The target is Cupin 2 conserved barrel domain-containing protein, from Burkholderiales.

Target sequence: MGLLPCAPHGLANRLAFLPLRSLLMNLRHPSPLAGAYALDAAEPMAVAPVSTLQVGRCWFGQGTRSPPEGFRTSAAHEIAYVLRGRLLVQTESGSFEAVAGDTLTTSPAEPHSSTALEDSEVFFVLLDPK

Starting nanobody, numbered sequentially along the chain: QVQLVESGGGPVEAGGSLRLSCAASGRTGDSLVMAWFRQAPGKEREFLSVLYWRVGATSIADSVKGRFTMSRDPAKITVYLQMNGLKPEDTAVYYCAARHLSRRYLVDDPSEYSDWGQGTQVTVSS

Predicted starting complex, target first:
């Protein structure tokens, strides 16, 4: 799932600038939606068989870093949606800012950290493998 | 508008260390974001590091992680780039850049930064 054929041409998509790397964490900025019905969906990603699914919401006060030191790795796939605020996300592949409306996905084992640049709130889903 | 003045460049032997400084003045404040880039001859500008003034958070490019560290002096509105284990391939003009927090998605893109210093030359001899 590292190289997606749907990467937009001509858009400033960070993923489009990493030609030789399989991307483990993916930031998706939403397209504007208009009309009576519209759909903005990412490409499907392959996941290992799932044993559990956890849904939640997390508040990050300005300056909060998660984890407090180092980087987090996990066996779970994580999907996160930024409800509000701004986070500096640091991964092995680079750093980027995630803002309200952005979707983040990670593959298992990718080291990452997040620092709230403003008070922030995130909805998340964790998919733990069997 | 933010004025930026770099200093601390110069010649250094391979394996050596340098600390670059960048003093900021003008429209500063909590929303200030400062970054270091470099440009080797014939190459595009390369992102090295960023510091977010509001919270003190930093990020460093993989290419220099473990050797370069970014820090600040809040009293002087100054950031530093500590460069250790210097190699000939680190020879470049080093630039300080600044912007304010906005709806940006690319931390390492030079076009996201509105203010630039004049640059300071670092030359690493073998």

All structures and binding effects described here, however plausible, are computed and have not been measured.

## Step 1: Arg99 and Ser102

With p.Arg99Lys and p.Ser102Ile in the binder's CDR3, the design ranks lower than the start. Arg99 forms a salt bridge with target Glu97, and the Ser102 backbone hydrogen-bonds to target Arg86. Lysine keeps the charge but lacks arginine's broad guanidinium group, which may matter, although the variant has no reliable pose to examine.

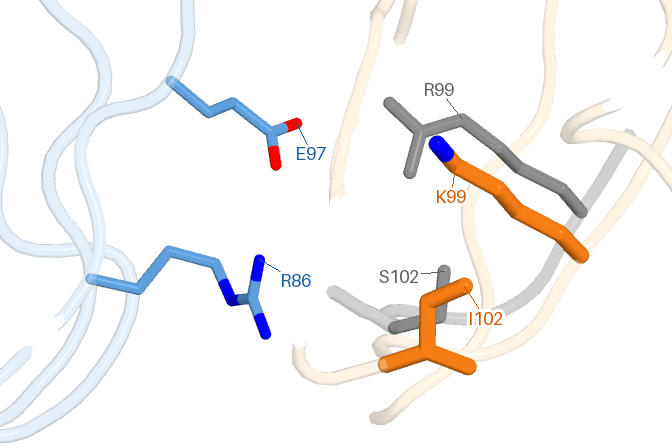
Binder p.Arg99Lys and p.Ser102Ile, with old side chains in gray, new ones in orange and target Arg86 and Glu97 in blue. In every panel, a dashed line is a polar contact in that particular model; the discussion ignores those that don't recur across predictions.

## Step 2: Arg54 and Asp108

The pair p.Arg54Pro and p.Asp108Leu also ranks lower than the start. In CDR2, Arg54 lies against target Gln62 and hydrogen-bonds to the backbone of target Leu117, whereas binder Asp108 has no lasting contact. Proline cannot donate that bond, a possible reason why the variant finds no convincing placement.

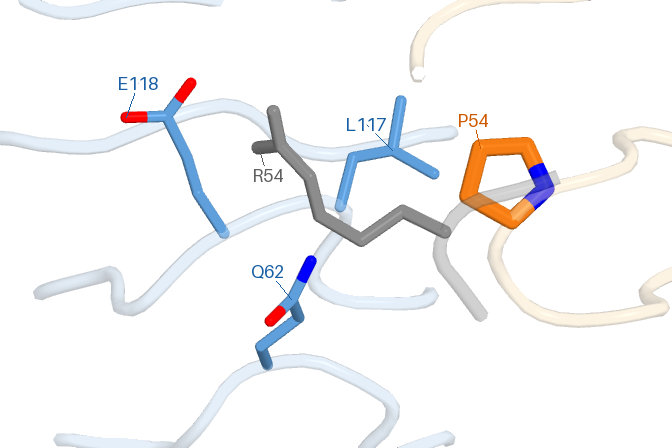
Binder p.Arg54Pro beside target Gln62, Leu117 and Glu118.

## Step 3: Asp108 and Pro110

After p.Asp108Glu and p.Pro110Val in CDR3, the modelled interface improves, and both substitutions enter the running best. Glu108, one methylene longer than aspartate, rests on target Gly94 and hydrogen-bonds to the backbone of target Ser95. Nearby, binder Tyr105 gains a main-chain hydrogen bond with target Glu97, and binder Val107 packs against the same residue. Position 110 has no stable contact before or after, though removing proline could help the loop settle.

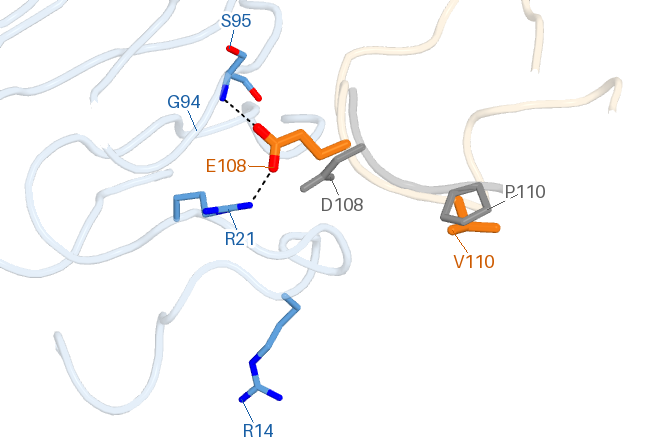
Binder p.Asp108Glu and p.Pro110Val with target Arg14, Arg21, Gly94 and Ser95.

## Step 4: Tyr52 and Thr58

Combining p.Tyr52Leu with p.Thr58Ser in CDR2 gives a design that ranks far lower than the running best. Tyr52 covers target Leu88, Glu97 and Leu117 and hydrogen-bonds to the glutamate, while Thr58 only grazes target Gln90. No dependable pose emerges. Leucine has neither ring nor hydroxyl, making the loss of tyrosine the likelier cause.

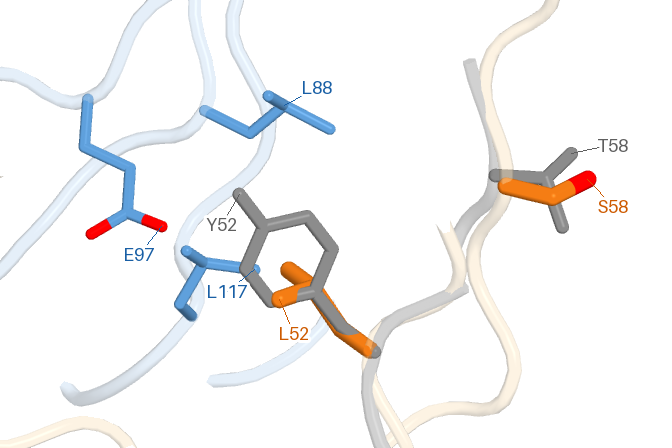
Binder p.Tyr52Leu and p.Thr58Ser, overlaid on the earlier pose, with target Leu88, Glu97 and Leu117.

## Step 5: Ala57 and Ser102

With p.Ala57Tyr and p.Ser102Gln, the modelled interface deteriorates sharply. Binder Ala57 sits just within reach of target Leu88 and Thr115, and binder Ser102 meets target Arg86 through its backbone. Both replacements add bulk, so crowding is plausible, but the variant's placement is too uncertain to confirm it.

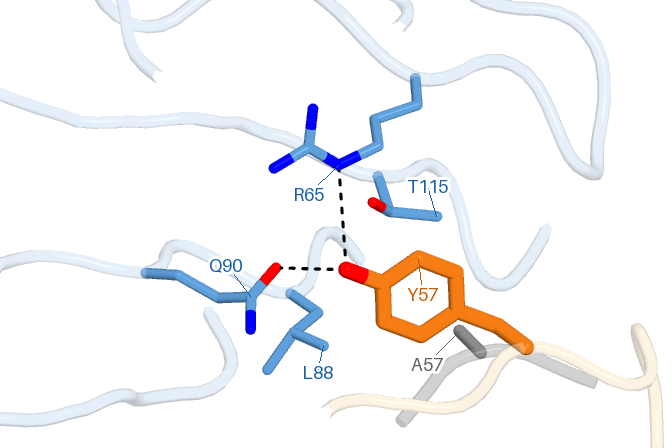
Binder p.Ala57Tyr among target Arg65, Leu88, Gln90 and Thr115.

## Step 6: Arg54 and Leu101

Two phenylalanines, p.Arg54Phe and p.Leu101Phe, leave the design ranking much lower. In the running best, Arg54 adds a salt bridge with target Glu118 to its earlier contacts, and Leu101 brushes target Arg86, Glu97 and Leu117. Phenylalanine can replace neither the arginine's charge nor its hydrogen bond, which may explain the lack of a credible pose.

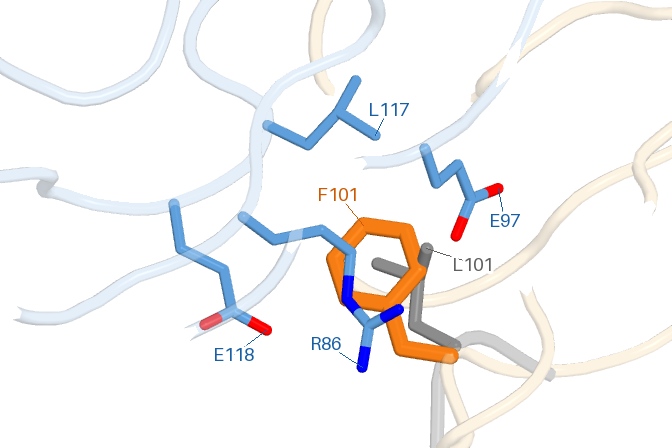
Binder p.Leu101Phe near target Arg86, Glu97, Leu117 and Glu118.

## Step 7: Ser102 and Tyr105

The design carrying p.Ser102Gly and p.Tyr105Arg ranks higher and becomes the running best. Arg105 preserves the tyrosine's packing and hydrogen bond with target His29, along with the main-chain bond to target Glu97. It exchanges packing against target Leu27 and Glu97 for Val99, and adds a salt bridge to target Asp102. Binder Gly102 keeps the backbone bond to target Arg86, which needs no side chain, and binder Ala57 settles against target Thr115. The new charge pair and a more flexible loop may both contribute.

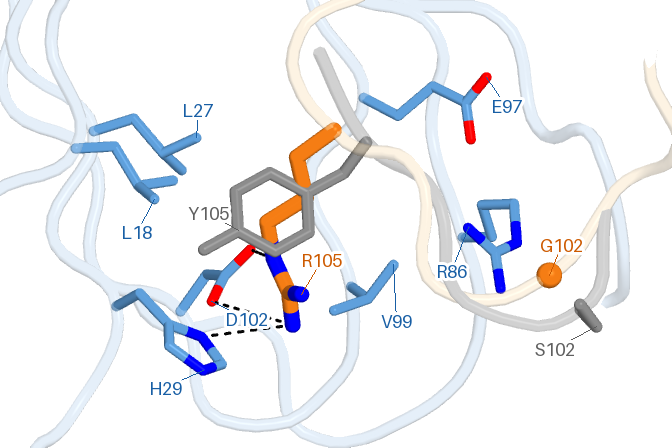
Binder p.Ser102Gly and p.Tyr105Arg with target residues including His29, Arg86, Glu97, Val99 and Asp102.

## Step 8: Tyr52 and Arg99

Exchanging residue types through p.Tyr52Arg and p.Arg99Tyr makes the modelled interface deteriorate severely. Both original residues engage target Glu97, Tyr52 by a hydrogen bond and Arg99 by a salt bridge. The variant cannot be placed with confidence, suggesting that ring and charge are not interchangeable, perhaps because target Leu88 and Leu117 suit an aromatic neighbor.

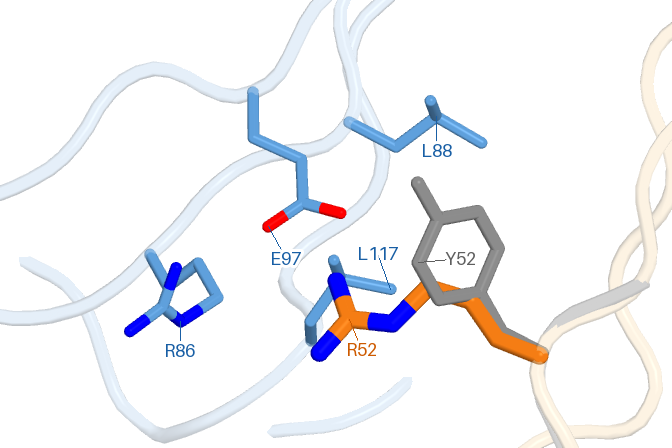
Binder p.Tyr52Arg, overlaid on the earlier pose, with target Arg86, Leu88, Glu97 and Leu117.

## Step 9: Arg54 and Ala57

The CDR2 pair p.Arg54Tyr and p.Ala57Gly ranks far lower. Tyrosine may be unable to reproduce the arginine's bond to the backbone of target Leu117, and glycine removes the methyl group from a residue resting on target Thr115. Without a trustworthy pose, either loss remains a candidate.

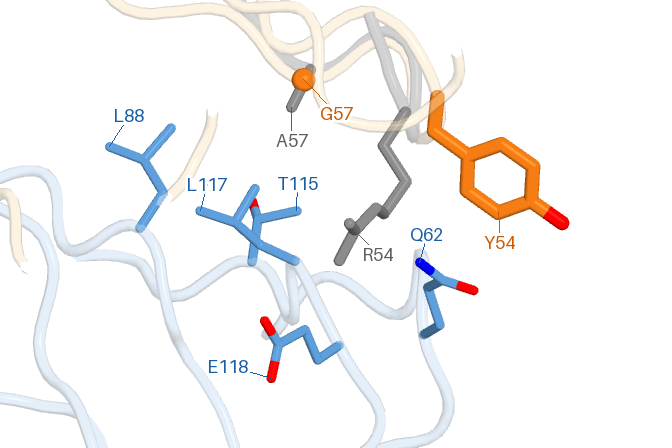
Binder p.Arg54Tyr and p.Ala57Gly with target Gln62, Leu88, Thr115, Leu117 and Glu118.

## Step 10: Arg105 and Glu108

Shortening two side chains with p.Arg105Gly and p.Glu108Ser leaves the ranking about level, and the running best stands. Gly105 retains only the main-chain bond to target Glu97. Ser108 gives up the glutamate's contacts with target Gly94 and Ser95, as well as its salt bridge to target Arg21. Binder Val107 stops packing against target Glu97 but gains a main-chain bond with target Ser95. The contacts do not readily explain why so much loss costs so little; backbone pairing may compensate.

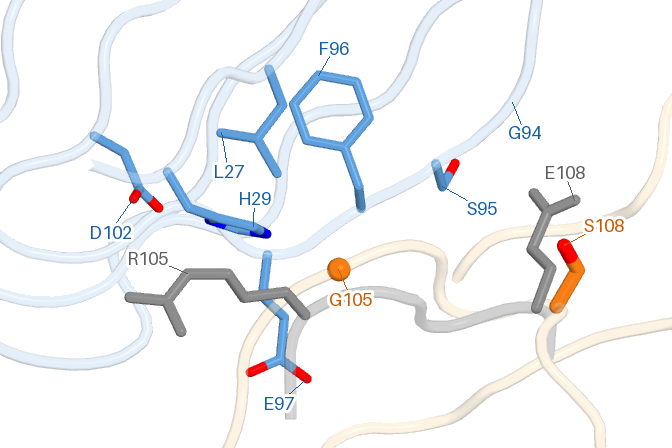
Binder p.Arg105Gly and p.Glu108Ser with target residues including His29, Gly94, Ser95, Glu97 and Asp102.

## Step 11: Val55 and Gly102

On introducing p.Val55Tyr and p.Gly102Asp, the modelled interface deteriorates greatly. The compact Val55 fits against target Gln62 and Gly63, where a tyrosine ring may lack room. Aspartate could also restrict the binder backbone that bonds to target Arg86. The variant yields no clear pose to distinguish these explanations.

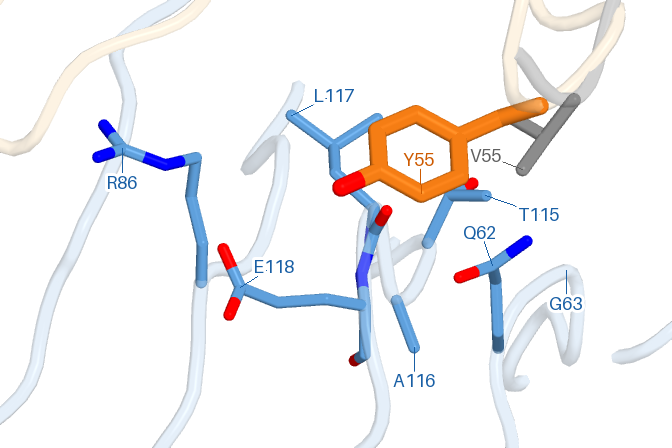
Binder p.Val55Tyr, overlaid on the earlier pose, with target residues including Gln62, Gly63 and Leu117.

## Step 12: Arg103 and Glu108

With p.Arg103Gly and p.Glu108Asp, the design ranks higher, and both are carried forward, returning position 108 to its starting residue. The pose shifts. Where Arg103 scarcely reaches target Arg86, Gly103 takes over the backbone bond to it from Gly102. Binder Arg104 gains packing against target Pro30 and a hydrogen bond to the backbone of target Ala100.

In exchange, Asp108 loses the glutamate's contacts, and binder Val55 and Ala57 ease away from target Gln62 and Thr115, respectively. Glycine's backbone freedom plausibly permits a loop arrangement that outweighs these losses, though neither substitution is tested alone.

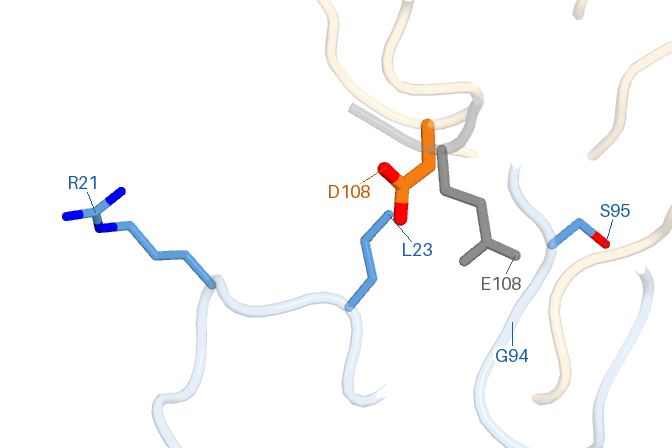
Binder p.Glu108Asp with target Arg21, Leu23, Gly94 and Ser95.

## Step 13: Arg105 and Asp108

The substitutions p.Arg105Ser and p.Asp108Val produce a design that ranks much lower than the new running best. In the shifted pose, Arg105 only skims target Glu97, as does serine, and neither residue at binder position 108 holds a contact. Binder Arg54 even gains a salt bridge to target Glu118, so the contacts leave this decline unexplained.

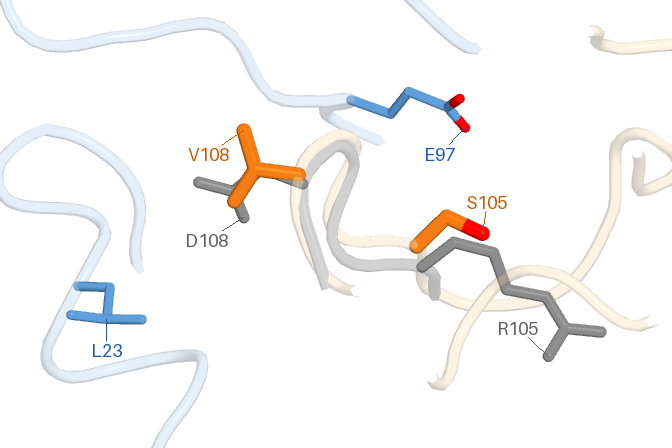
Binder p.Arg105Ser and p.Asp108Val with target Leu23 and Glu97.

## Step 14: Gly102 and Gly103

When p.Gly102Ser and p.Gly103Leu replace the adjacent glycines, the modelled interface deteriorates markedly. The backbone bond to target Arg86 moves back to binder position 102, and Leu103 makes only glancing contact with target Arg86 and Val99. Although binder Val55 regains target Gln62, binder Arg104 loses its hold on target Pro30, Val99 and Ala100. This suggests that one or both glycines help position Arg104.

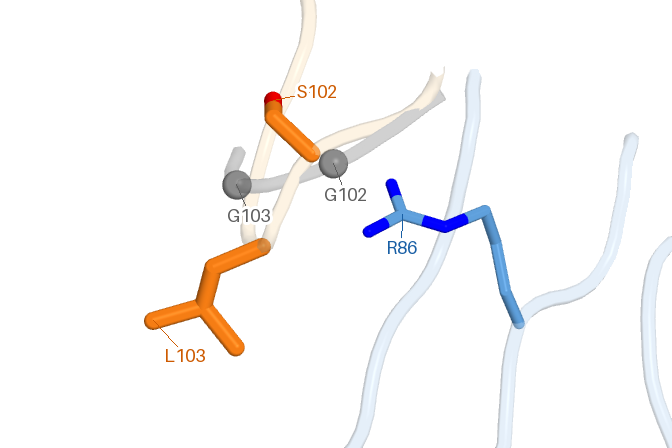
Binder p.Gly102Ser and p.Gly103Leu beside target Arg86.

## Step 15: Leu101 and Asp108

The variant with p.Leu101Asp and p.Asp108Glu ranks far lower. Unlike the lightly engaged leucine, Asp101 forms a salt bridge with target Arg86, but it also lies near the like charge of target Glu97. The pose shifts, bringing binder Arg54 close to target Arg86, and the hydrogen bonds from binder Arg54, Gly103 and Arg104 to target Leu117, Arg86 and His29, respectively, disappear. Glu108 recovers target Gly94 and Ser95, and some CDR2 packing returns, apparently too little to offset the repulsion and broken bonds.

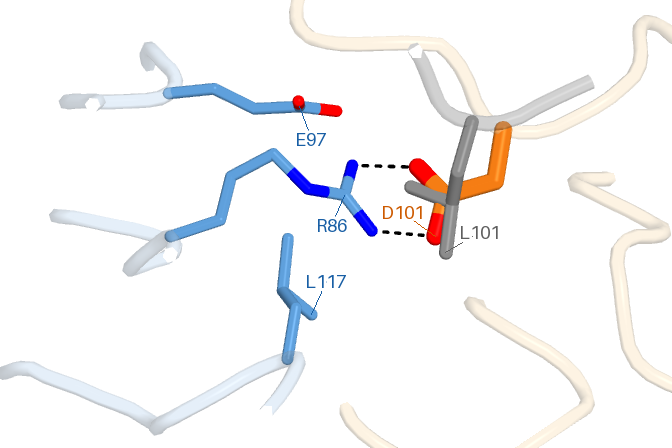
Binder p.Leu101Asp with target Arg86, Glu97 and Leu117.

## Step 16: Arg99 and Gly102

Following p.Arg99Asn and p.Gly102Glu, the modelled interface deteriorates steeply. The short, neutral Asn99 loses the salt bridge to target Glu97, while Glu102, like glycine, hardly meets target Arg86 despite its complementary charge. Binder Arg105 now pairs with target Glu97, but a bridge from that position may be a poor replacement.

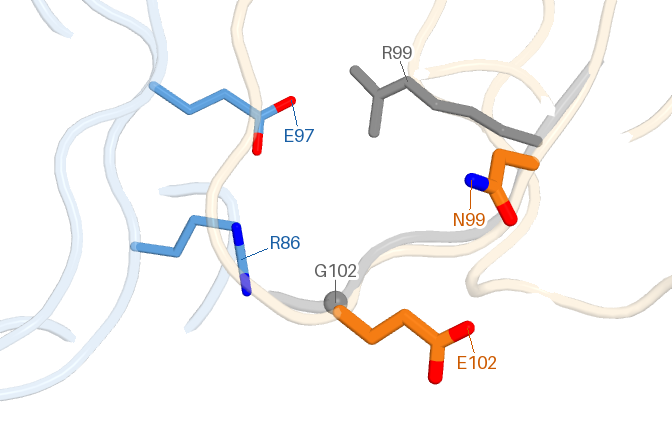
Binder p.Arg99Asn and p.Gly102Glu with target Arg86 and Glu97.

## Step 17: Gly102 and Arg105

Together, p.Gly102Tyr and p.Arg105Gln rank lower than the running best. Both positions remain at the fringe of the interface, near target Arg86 and Glu97. Binder Arg54, Val55 and Leu101 gain contacts with target Glu118, Gln62 and Arg86, respectively, so the contacts do not account for the result. Reduced flexibility or lost charge might.

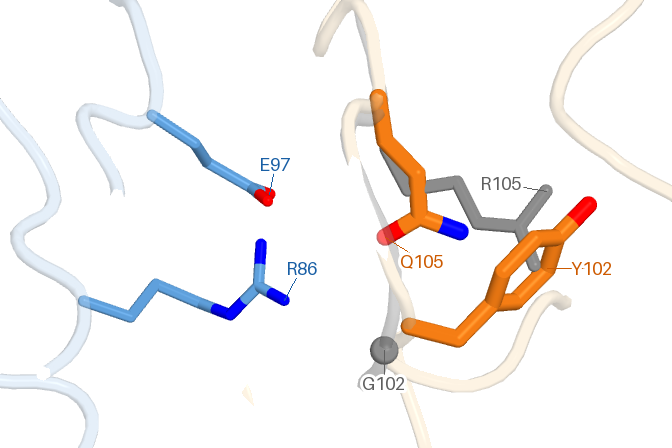
Binder p.Gly102Tyr and p.Arg105Gln near target Arg86 and Glu97.

## Step 18: Ala57 and Gly103

With p.Ala57Phe and p.Gly103Trp, the design ranks much lower. Ala57 lies at the edge of target Leu88 and Thr115, and Gly103 supplies the backbone bond to target Arg86. Large rings may crowd the first site or distort the loop at the second, although no reliable pose is available to check.

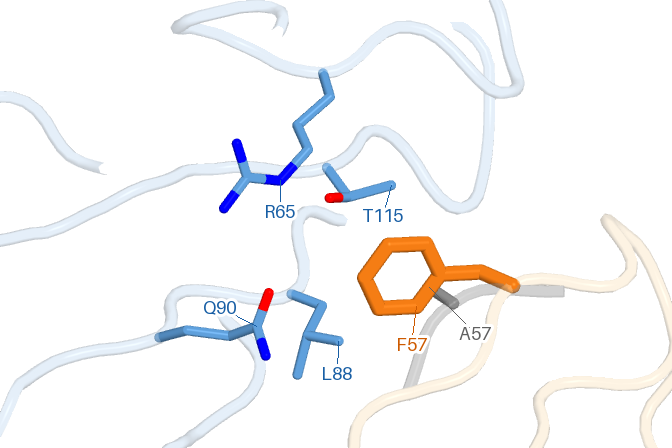
Binder p.Ala57Phe among target Arg65, Leu88, Gln90 and Thr115.

## What the target favors

The best design overall comes from step 12 and differs from the start by p.Ser102Gly, p.Arg103Gly, p.Tyr105Arg and p.Pro110Val. It ranks far higher than the start, and its interface is predicted with moderate confidence.

Final sequence: QVQLVESGGGPVEAGGSLRLSCAASGRTGDSLVMAWFRQAPGKEREFLSVLYWRVGATSIADSVKGRFTMSRDPAKITVYLQMNGLKPEDTAVYYCAARHLGGRRLVDDVSEYSDWGQGTQVTVSS

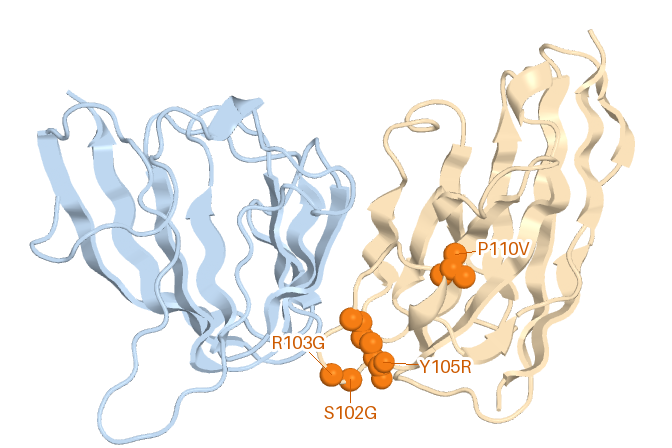
The final complex, with the target in pale blue, the binder in pale orange and side chains that differ from the start as orange spheres.

In CDR2, the predictions favor a hydrogen-bonding aromatic, Tyr52, over target Leu88, Glu97 and Leu117, and a long donor, Arg54, reaching the target's Leu117 backbone. Compact Val55 fits against target Gly63 and Leu117, and Ser59 bonds to target Ser95.

In CDR3, they favor Arg99 paired with target Glu97, and glycines at 102 and 103, the latter offering its backbone to target Arg86. Binder Arg104 spans target His29, Pro30, Val99 and Ala100 and forms a salt bridge with target Asp102, while hydrophobic Val107 rests on target Phe96. The preferences at binder positions 105 and 108 appear to depend on the pose.

Because the substitutions come in pairs, individual blame is tentative. Still, the predictions favor keeping binder Tyr52, Arg54 and Arg99, and avoiding large side chains at 55, 57, 102 and 103, hydrophobic ones at 108, and a negative charge at 101 beside target Glu97.